# Side-chain chemistry at a minibinder interface with a Capnocytophaga AAA domain-containing protein

A surface that mixes hydrocarbon with charge poses a double problem: a binder must cover the nonpolar groups without stranding the polar ones away from water. The site on this Capnocytophaga AAA domain-containing protein was such a surface, with aromatic and aliphatic helical residues lying among lysines, carboxylates and polar loops.

Target sequence: MKVIHIQGAQNTGKTTLCNRIDEWLLNNRIYELQQLISSRKSGQNSSIKEIIKIEVIKKILPHNDFYAVYDIQFSTGGNKRVIINTLSDCNTITEFENFYNNNKNNGYDVFITTIRNGNTPQKVIKEFYEKELKSINLPTKPNGIINLNKNPITNVVESYAMLYYEFISLFEKLI

Starting minibinder, 80 residues: QSLLERAFEALREIAKKSPEIKESVLKLLDFGVNPDNDDDEAMEEAIDKFSKTERRILMRAFDELDKKELREIKDLLRAL

The predicted pose of the binder on its target:
């Protein structure tokens, strides 16, 4: 199982990015994101795997957080299963464990989770969450990190477009 | 009741269980407020001393409070 961390301090837009990833997967926002990527990489010949079908099981949480499983069929064949947890603080792991186990089927190919950064006091919250993940036999070592703290917030729209590009590049590599 | 008061009461109740548990609470608070404390093994060892319920209480305190508030709780608990 491959692991993607969406890493940032409190209120850095982790949940917002997760909701835009959900929109990308479900609401056919792929065209808009592909147009944004194409405008940055003018003339690039990109062979993006086409999504033929996607099915979702989602549990809505307060404050726009959610758990979701995406069952994705690609044109190249085979199904890929992606699970996401957007709420990596306070009182989340038991509900997520139930969601994870109830929807496990034949397993998951990619686990996406929000997580706090390694700075004080956030590093303590990060360690608690990692202990909770280990307690339910989920891996904590990421295959890739999207770090929301690395760019100053001077243009919110441009910053999210760059984060989307980073995520899509990482996700296509790992899926 | 304020978030600080609620968190302090909850952490005090955890710390009352034993001197070892109190020391583990104080260690976690120091990890949360002291950027020079990077002993990750000691942090993980301190977390291991707590039940699942206690870990949730601790995690909530670190989520709701800033460094100044966490430092204040650390100082108050140490004085007890």
């Amino acid at each position: 199982m491959k692991v993607i961390h969406i890493q940032g301090a409190q209120n850095t837009g982790k949940t917002t990015l997760c909701n835009r990833i959900d929109e990308w997967l479900l609401n056919n926002r792929i065209y808009e994101l592909q147009q944004l990527i194409s405008s940055r990489k003018s003339g690039q010949n990109s062979s993006i795997k086409e999504i033929i079908k996607i099915e979702v099981i989602k549990k809505i949480l307060p404050h726009n957080d959610f758990y979701a499983v995406y069952d994705i069929q690609f044109s190249t064949g085979g199904n890929k299963r992606v699970i996401i947890n957007t709420l990596s603080d306070c009182n989340t792991i038991t509900e997520f464990e139930n969601f994870y186990n109830n929807n496990k089927n034949n397993g998951y190919d990619v686990f996406i989770t929000t997580i706090r950064n390694g700075n004080t006091p956030q590093k303590v919250i990060k360690e608690f969450y990692e202990k909770e993940l280990k307690s339910i036999n989920l891996p904590t070592k990421p295959n890739g990190i999207i770090n929301l703290n690395k760019n100053p917030i001077t243009n919110v729209v441009e910053s999210y477009a760059m984060l989307y590009y980073e995520f899509i590049s990482l996700f296509e590599k790992l899926i | 009741q304020s978030l600080l008061e609620r968190a302090f009461e909850a952490l005090r109740e955890i710390a009352k269980k034993s001197p070892e548990i109190k020391e583990s609470v104080l260690k976690l608070l120091d990890f949360g407020v002291n950027p020079d404390n990077d002993d990750d093994e000691a942090m993980e060892e301190a977390i291991d001393k707590f039940s699942k319920t206690e870990r949730r209480i601790l995690m909530r305190a670190f989520d709701e409070l800033d460094k100044k508030e966490l430092r204040e709780i650390k100082d108050l608990l140490r004085a007890l």

All structures were computed, and every statement about binding rests on a prediction rather than a measurement. Each candidate was made from the running best and compared with it.

## 1. L28E/F31V/K52D

Put simply, L28E/F31V/K52D was predicted to make the binder hold far less tightly. The original residues had only grazed the target, and the candidate could not be placed reliably. D52 may have been repelled by target E97 and E132, but no substitution was isolated.

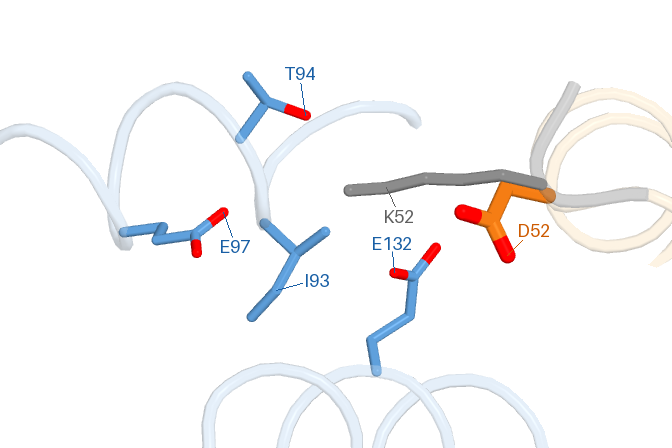
K52D, overlaid on the earlier pose near target I93, T94, E97 and E132, with the old side chain gray, the new orange and target residues blue. In every panel, a dashed line is a polar contact in that particular model; the discussion ignores those that don't recur across predictions.

## 2. L58M/D63S/K67E

What L58M/D63S/K67E did was reduce predicted binding, so the starting design stood. M58 still met target F128, but S63 exchanged a salt bridge to target R116 for a hydrogen bond to the D89 backbone. E67 largely gave up the lysine's contacts with target T120 and P121. Either loss could have contributed.

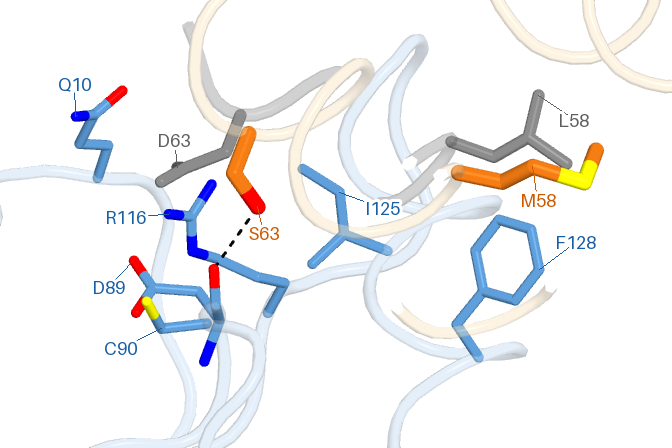
D63S and L58M beside target D89, R116 and F128.

## 3. E44D

E44D likely favored complex formation, according to the model, and was carried forward. Glutamate had rested against target K131 while pairing with K134; aspartate formed its salt bridge with K131 instead. Both lay near the like-charged target E127, so the shorter reach, rather than relief of repulsion, was the plausible benefit.

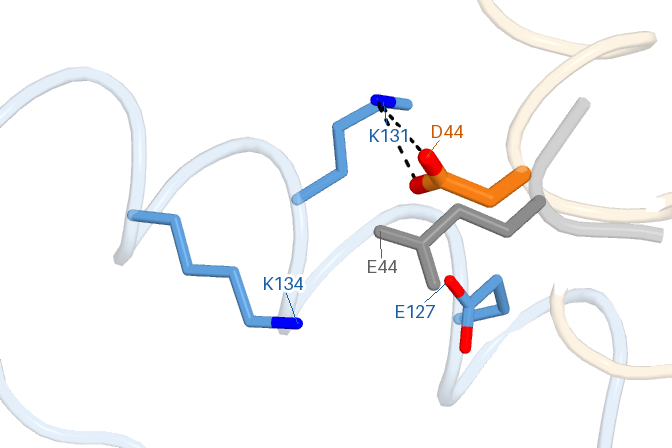
E44D among target E127, K131 and K134.

## 4. L58M/M59W/K67E

In the calculations, L58M/M59W/K67E appeared to boost binding, and it became the running best. M59 had touched target D89, C90 and F128, whereas the broad indole of W59 also reached I93, I125, Y129 and E132. M58 stayed against target F128, and E67 again lost the hydrogen bond to T120. Since those two substitutions had also appeared in the weaker candidate 2, tryptophan was a plausible source of the gain, although it was never tested alone.

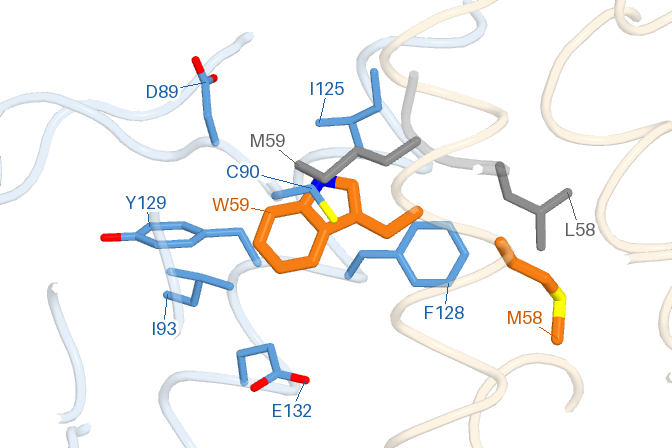
M59W and L58M with target C90, I93, F128, Y129 and E132.

## 5. F31V/N34G/R56V

The F31V/N34G/R56V variant was expected to lose much affinity and was set aside. Binder positions 31 and 34 remained marginal. R56 had lain against target I93, hydrogen-bonded to T94 and paired with E132, while valine reached only N91. Binder W59 also lost target I93, Y129 and E132, suggesting a wider disturbance of this patch.

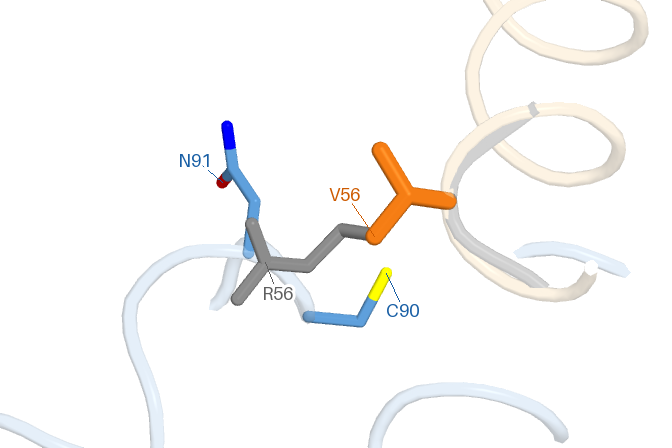
R56V near target C90 and N91, with the old binder overlaid on the new pose.

## 6. D63E

The sequence containing D63E bound more tightly in the model and became the running best. Aspartate had paired with target R116. Glutamate gave up that bridge but lay against target D89, C90 and I125 and hydrogen-bonded to the C90 backbone. The extra methylene apparently allowed a closer fit, despite the continued proximity of the negative D89.

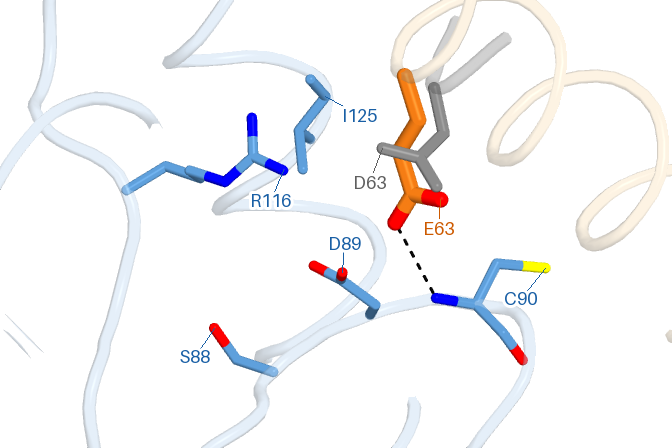
D63E beside target D89, C90, R116 and I125.

## 7. I47R

In plain terms, I47R made the modelled binder adhere far less tightly and was discarded. Isoleucine had fitted against target E127, F128 and K131. Arginine kept the F128 contact but brought positive charge close to K131, probably replacing useful packing with repulsion.

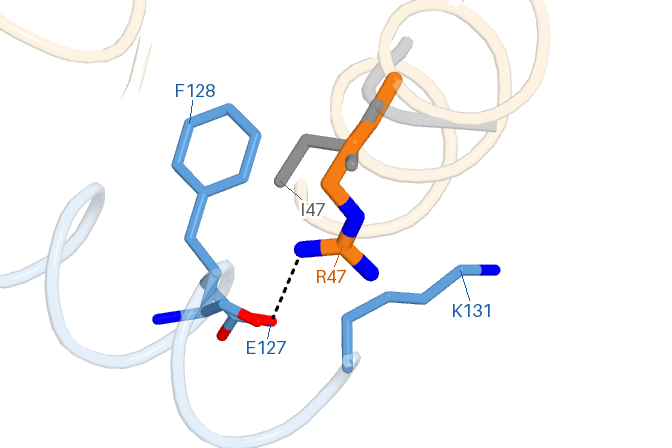
I47R with target E127, F128 and K131.

## 8. D48Y/R56T/F62L

The effect of D48Y/R56T/F62L was a large reduction in predicted binding, and it was not kept. It removed the binder charges that paired with target K131 and E132, along with the ring covering V124, I125 and F128. No dependable complex emerged, so the damage could not be apportioned.

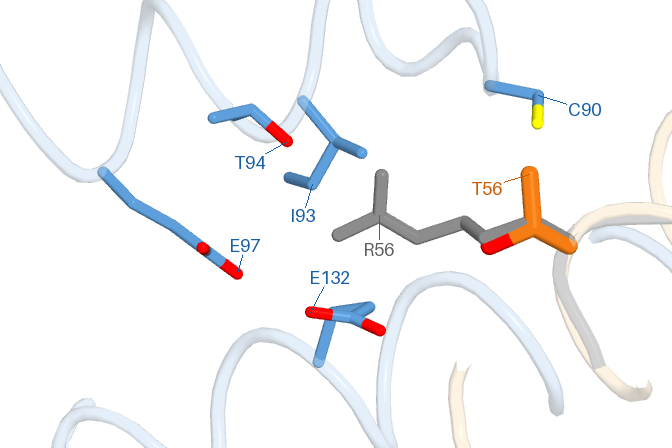
R56T overlaid on the earlier pose, near target I93, T94 and E132.

## 9. F62V

F62V was predicted to disfavor complex formation and was dropped. Valine still touched target V124 and I125 but no longer reached F128, and binder L70 lost contact with target P121. Hydrophobic character without the ring's size therefore seemed insufficient.

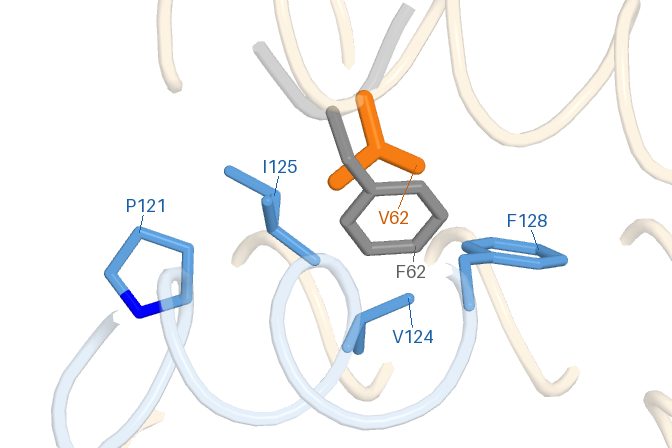
F62V with target P121, V124, I125 and F128.

## 10. P35A

By the computed comparison, P35A appeared neutral, leaving the running best unchanged. The loop proline had merely skimmed target T120, and alanine skimmed T120 and K123, consistent with a peripheral position.

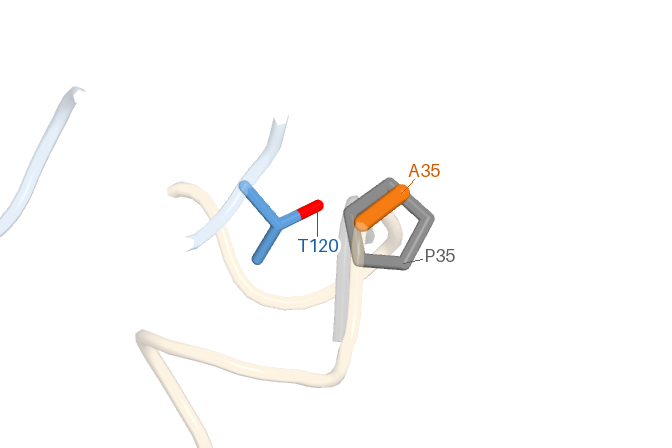
P35A near target T120.

## 11. F31Y/V33S/I47Y

The F31Y/V33S/I47Y variant was expected to keep roughly the affinity of the running best and was not adopted. Y31 settled against target K123 and V124 and made a backbone hydrogen bond with K123, while S33 stayed peripheral. Y47 retained target F128 and K131 but lost E127, and binder D48 lost its bridge to K131. Gains and losses may have cancelled.

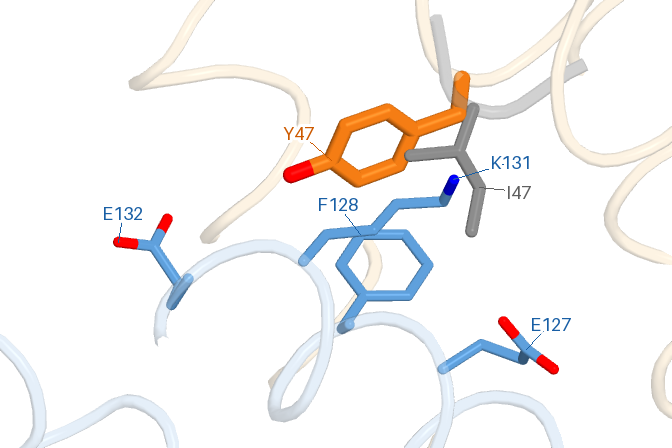
I47Y beside target E127, F128, K131 and E132.

## 12. D48V/E67D/L70M

The sequence containing D48V/E67D/L70M was computed to bind more loosely and was rejected. V48 could not maintain the salt bridge to target K131, D67 lost an already faint contact with T120, and M70 preserved the contact with P121. The missing bridge was a plausible cause, although binder F62 also lost target I125.

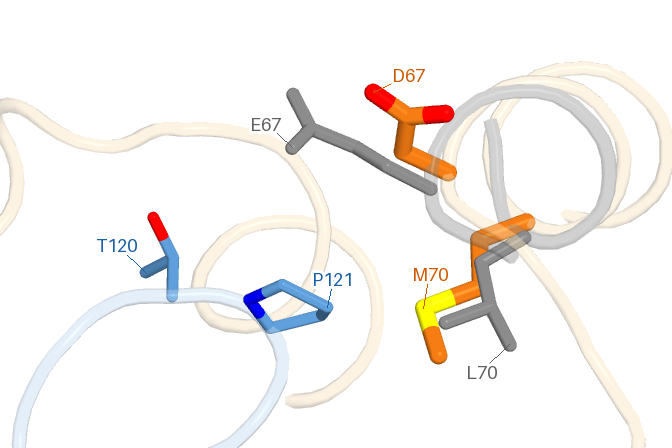
L70M and E67D near target T120 and P121.

## 13. R60K

Put simply, R60K left the predicted grip about as before and was not retained. Arginine had touched target C90 and hydrogen-bonded to N91, whereas lysine only brushed them. Those interactions apparently contributed little.

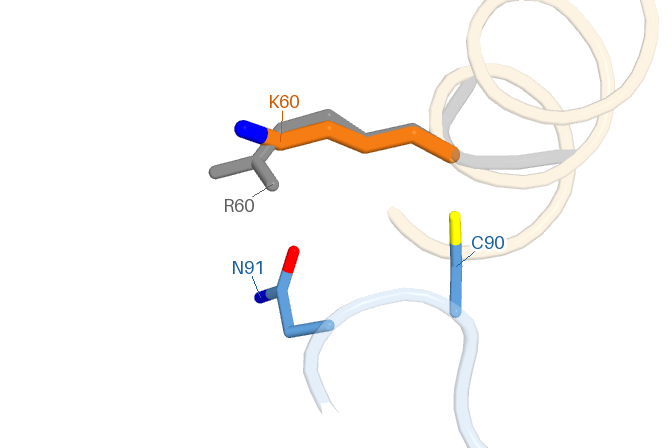
R60K beside target C90 and N91.

## 14. D44S

What D44S did, essentially, was leave modelled binding as it was, so D44 remained. Serine replaced the salt bridge to target K131 with hydrogen bonds to E127 and K131, and removed the like-charge encounter with E127. A short polar side chain seemed adequate, with or without charge.

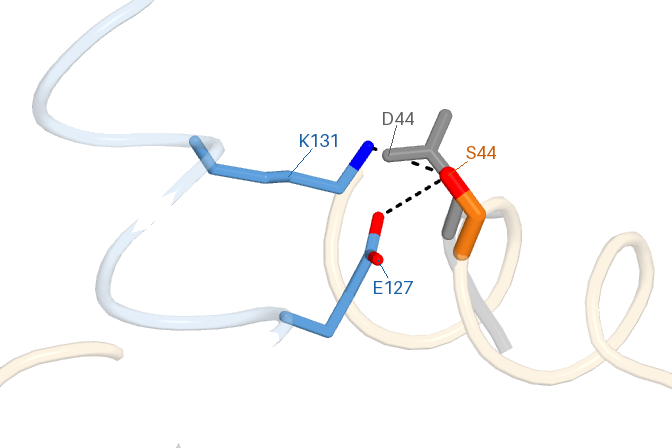
D44S with target E127 and K131.

## 15. M43N

M43N was predicted to disfavor complex formation strongly and was discarded. Methionine had spanned target K123, V124 and E127, but asparagine met only E127, and the backbone hydrogen bond from binder N37 to target K123 disappeared. The short amide was presumably a poor cover for valine and the aliphatic stem of lysine.

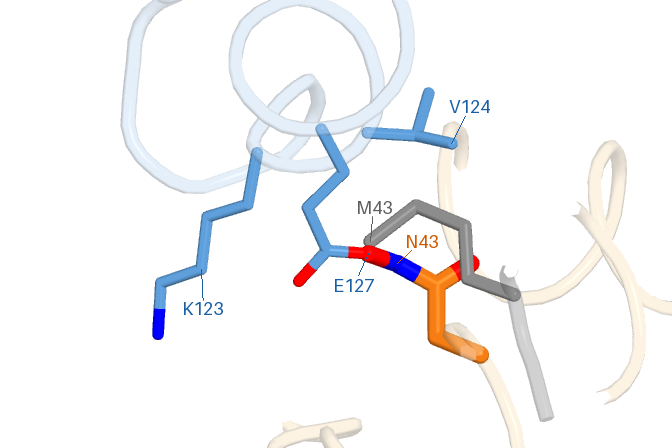
M43N with target K123, V124 and E127.

## 16. R56Q

In the calculations, R56Q appeared to compromise binding, and arginine stayed. Glutamine made only fleeting contact with target C90, I93 and T94, losing the hydrogen bond to T94 and the salt bridge to E132. This isolated substitution suggested that arginine's combination of reach and charge mattered.

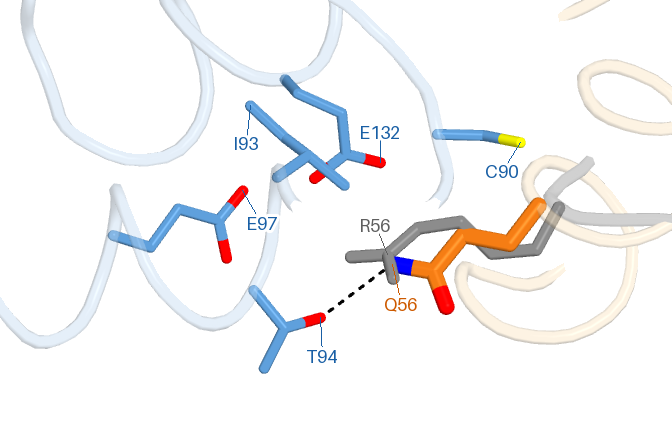
R56Q near target C90, I93, T94 and E132.

## 17. V33I/F62Q/E63Y

The V33I/F62Q/E63Y variant was expected to suffer a large loss of affinity and was not kept. I33 lost a tenuous contact with target T120, and Q62 retained V124 but not I125 or F128. Y63 lay against target D89 and R116 without the hydrogen bond to the C90 backbone. The changes at binder positions 62 and 63 could both have contributed.

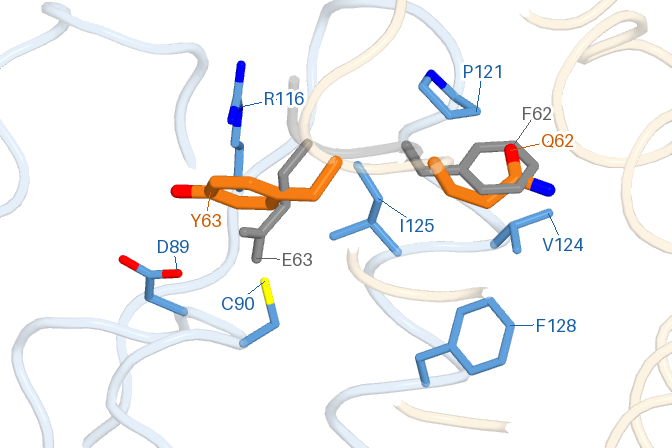
E63Y and F62Q among target D89, C90, R116, V124, I125 and F128.

## 18. P35H/M43D/R55F

The sequence containing P35H/M43D/R55F bound far more loosely in the prediction and yielded no trustworthy pose. Beforehand, P35 had been peripheral, M43 had covered target K123, V124 and E127, and R55 had leaned on F128. A carboxylate at binder position 43 may have been costly, in keeping with M43N, but its effect was not separated.

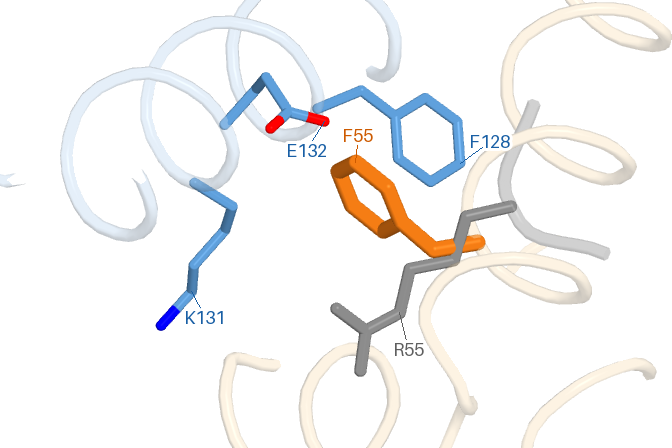
R55F overlaid on the earlier pose, near target F128, K131 and E132.

## The resulting design and the preferences of the site

The overall best was candidate 6, which carried E44D/L58M/M59W/D63E/K67E relative to the start. It was predicted to bind far better than the starting design, with a confidently modelled interface.

Final sequence: QSLLERAFEALREIAKKSPEIKESVLKLLDFGVNPDNDDDEAMDEAIDKFSKTERRIMWRAFEELDEKELREIKDLLRAL

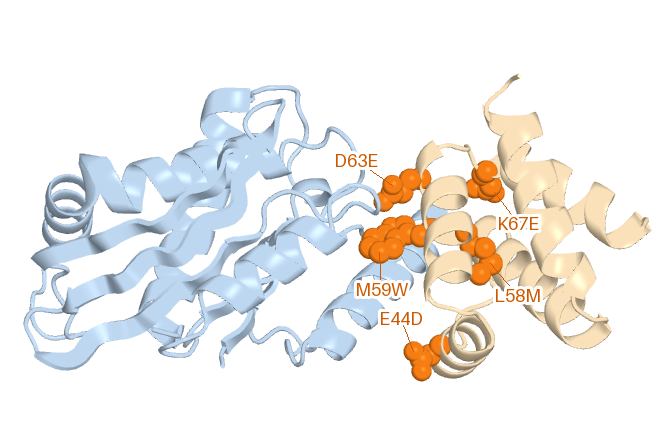
The whole final complex, with the target pale blue, the binder pale orange and side chains that differ from the start as orange spheres.

The predictions favored large nonpolar binder side chains over target V124, I125 and F128: methionine at 43, isoleucine at 47 and phenylalanine at 62, with tryptophan at 59 extending toward target I93 and Y129. The tryptophan was supported only in combination, as was tolerance of tyrosine at 47.

Around this core, they favored polar residues of matched length. These were binder R56 reaching target T94 and E132, binder E63 reaching the target C90 backbone, and a short polar residue at 44 facing target K131, probably assisted by aspartate at 48. Binder positions 35 and 60 tolerated alanine and lysine, respectively. The predictions argued against short polar residues at 43, arginine at 47, loss of the long cation at 56 and removal of the aromatic ring at 62.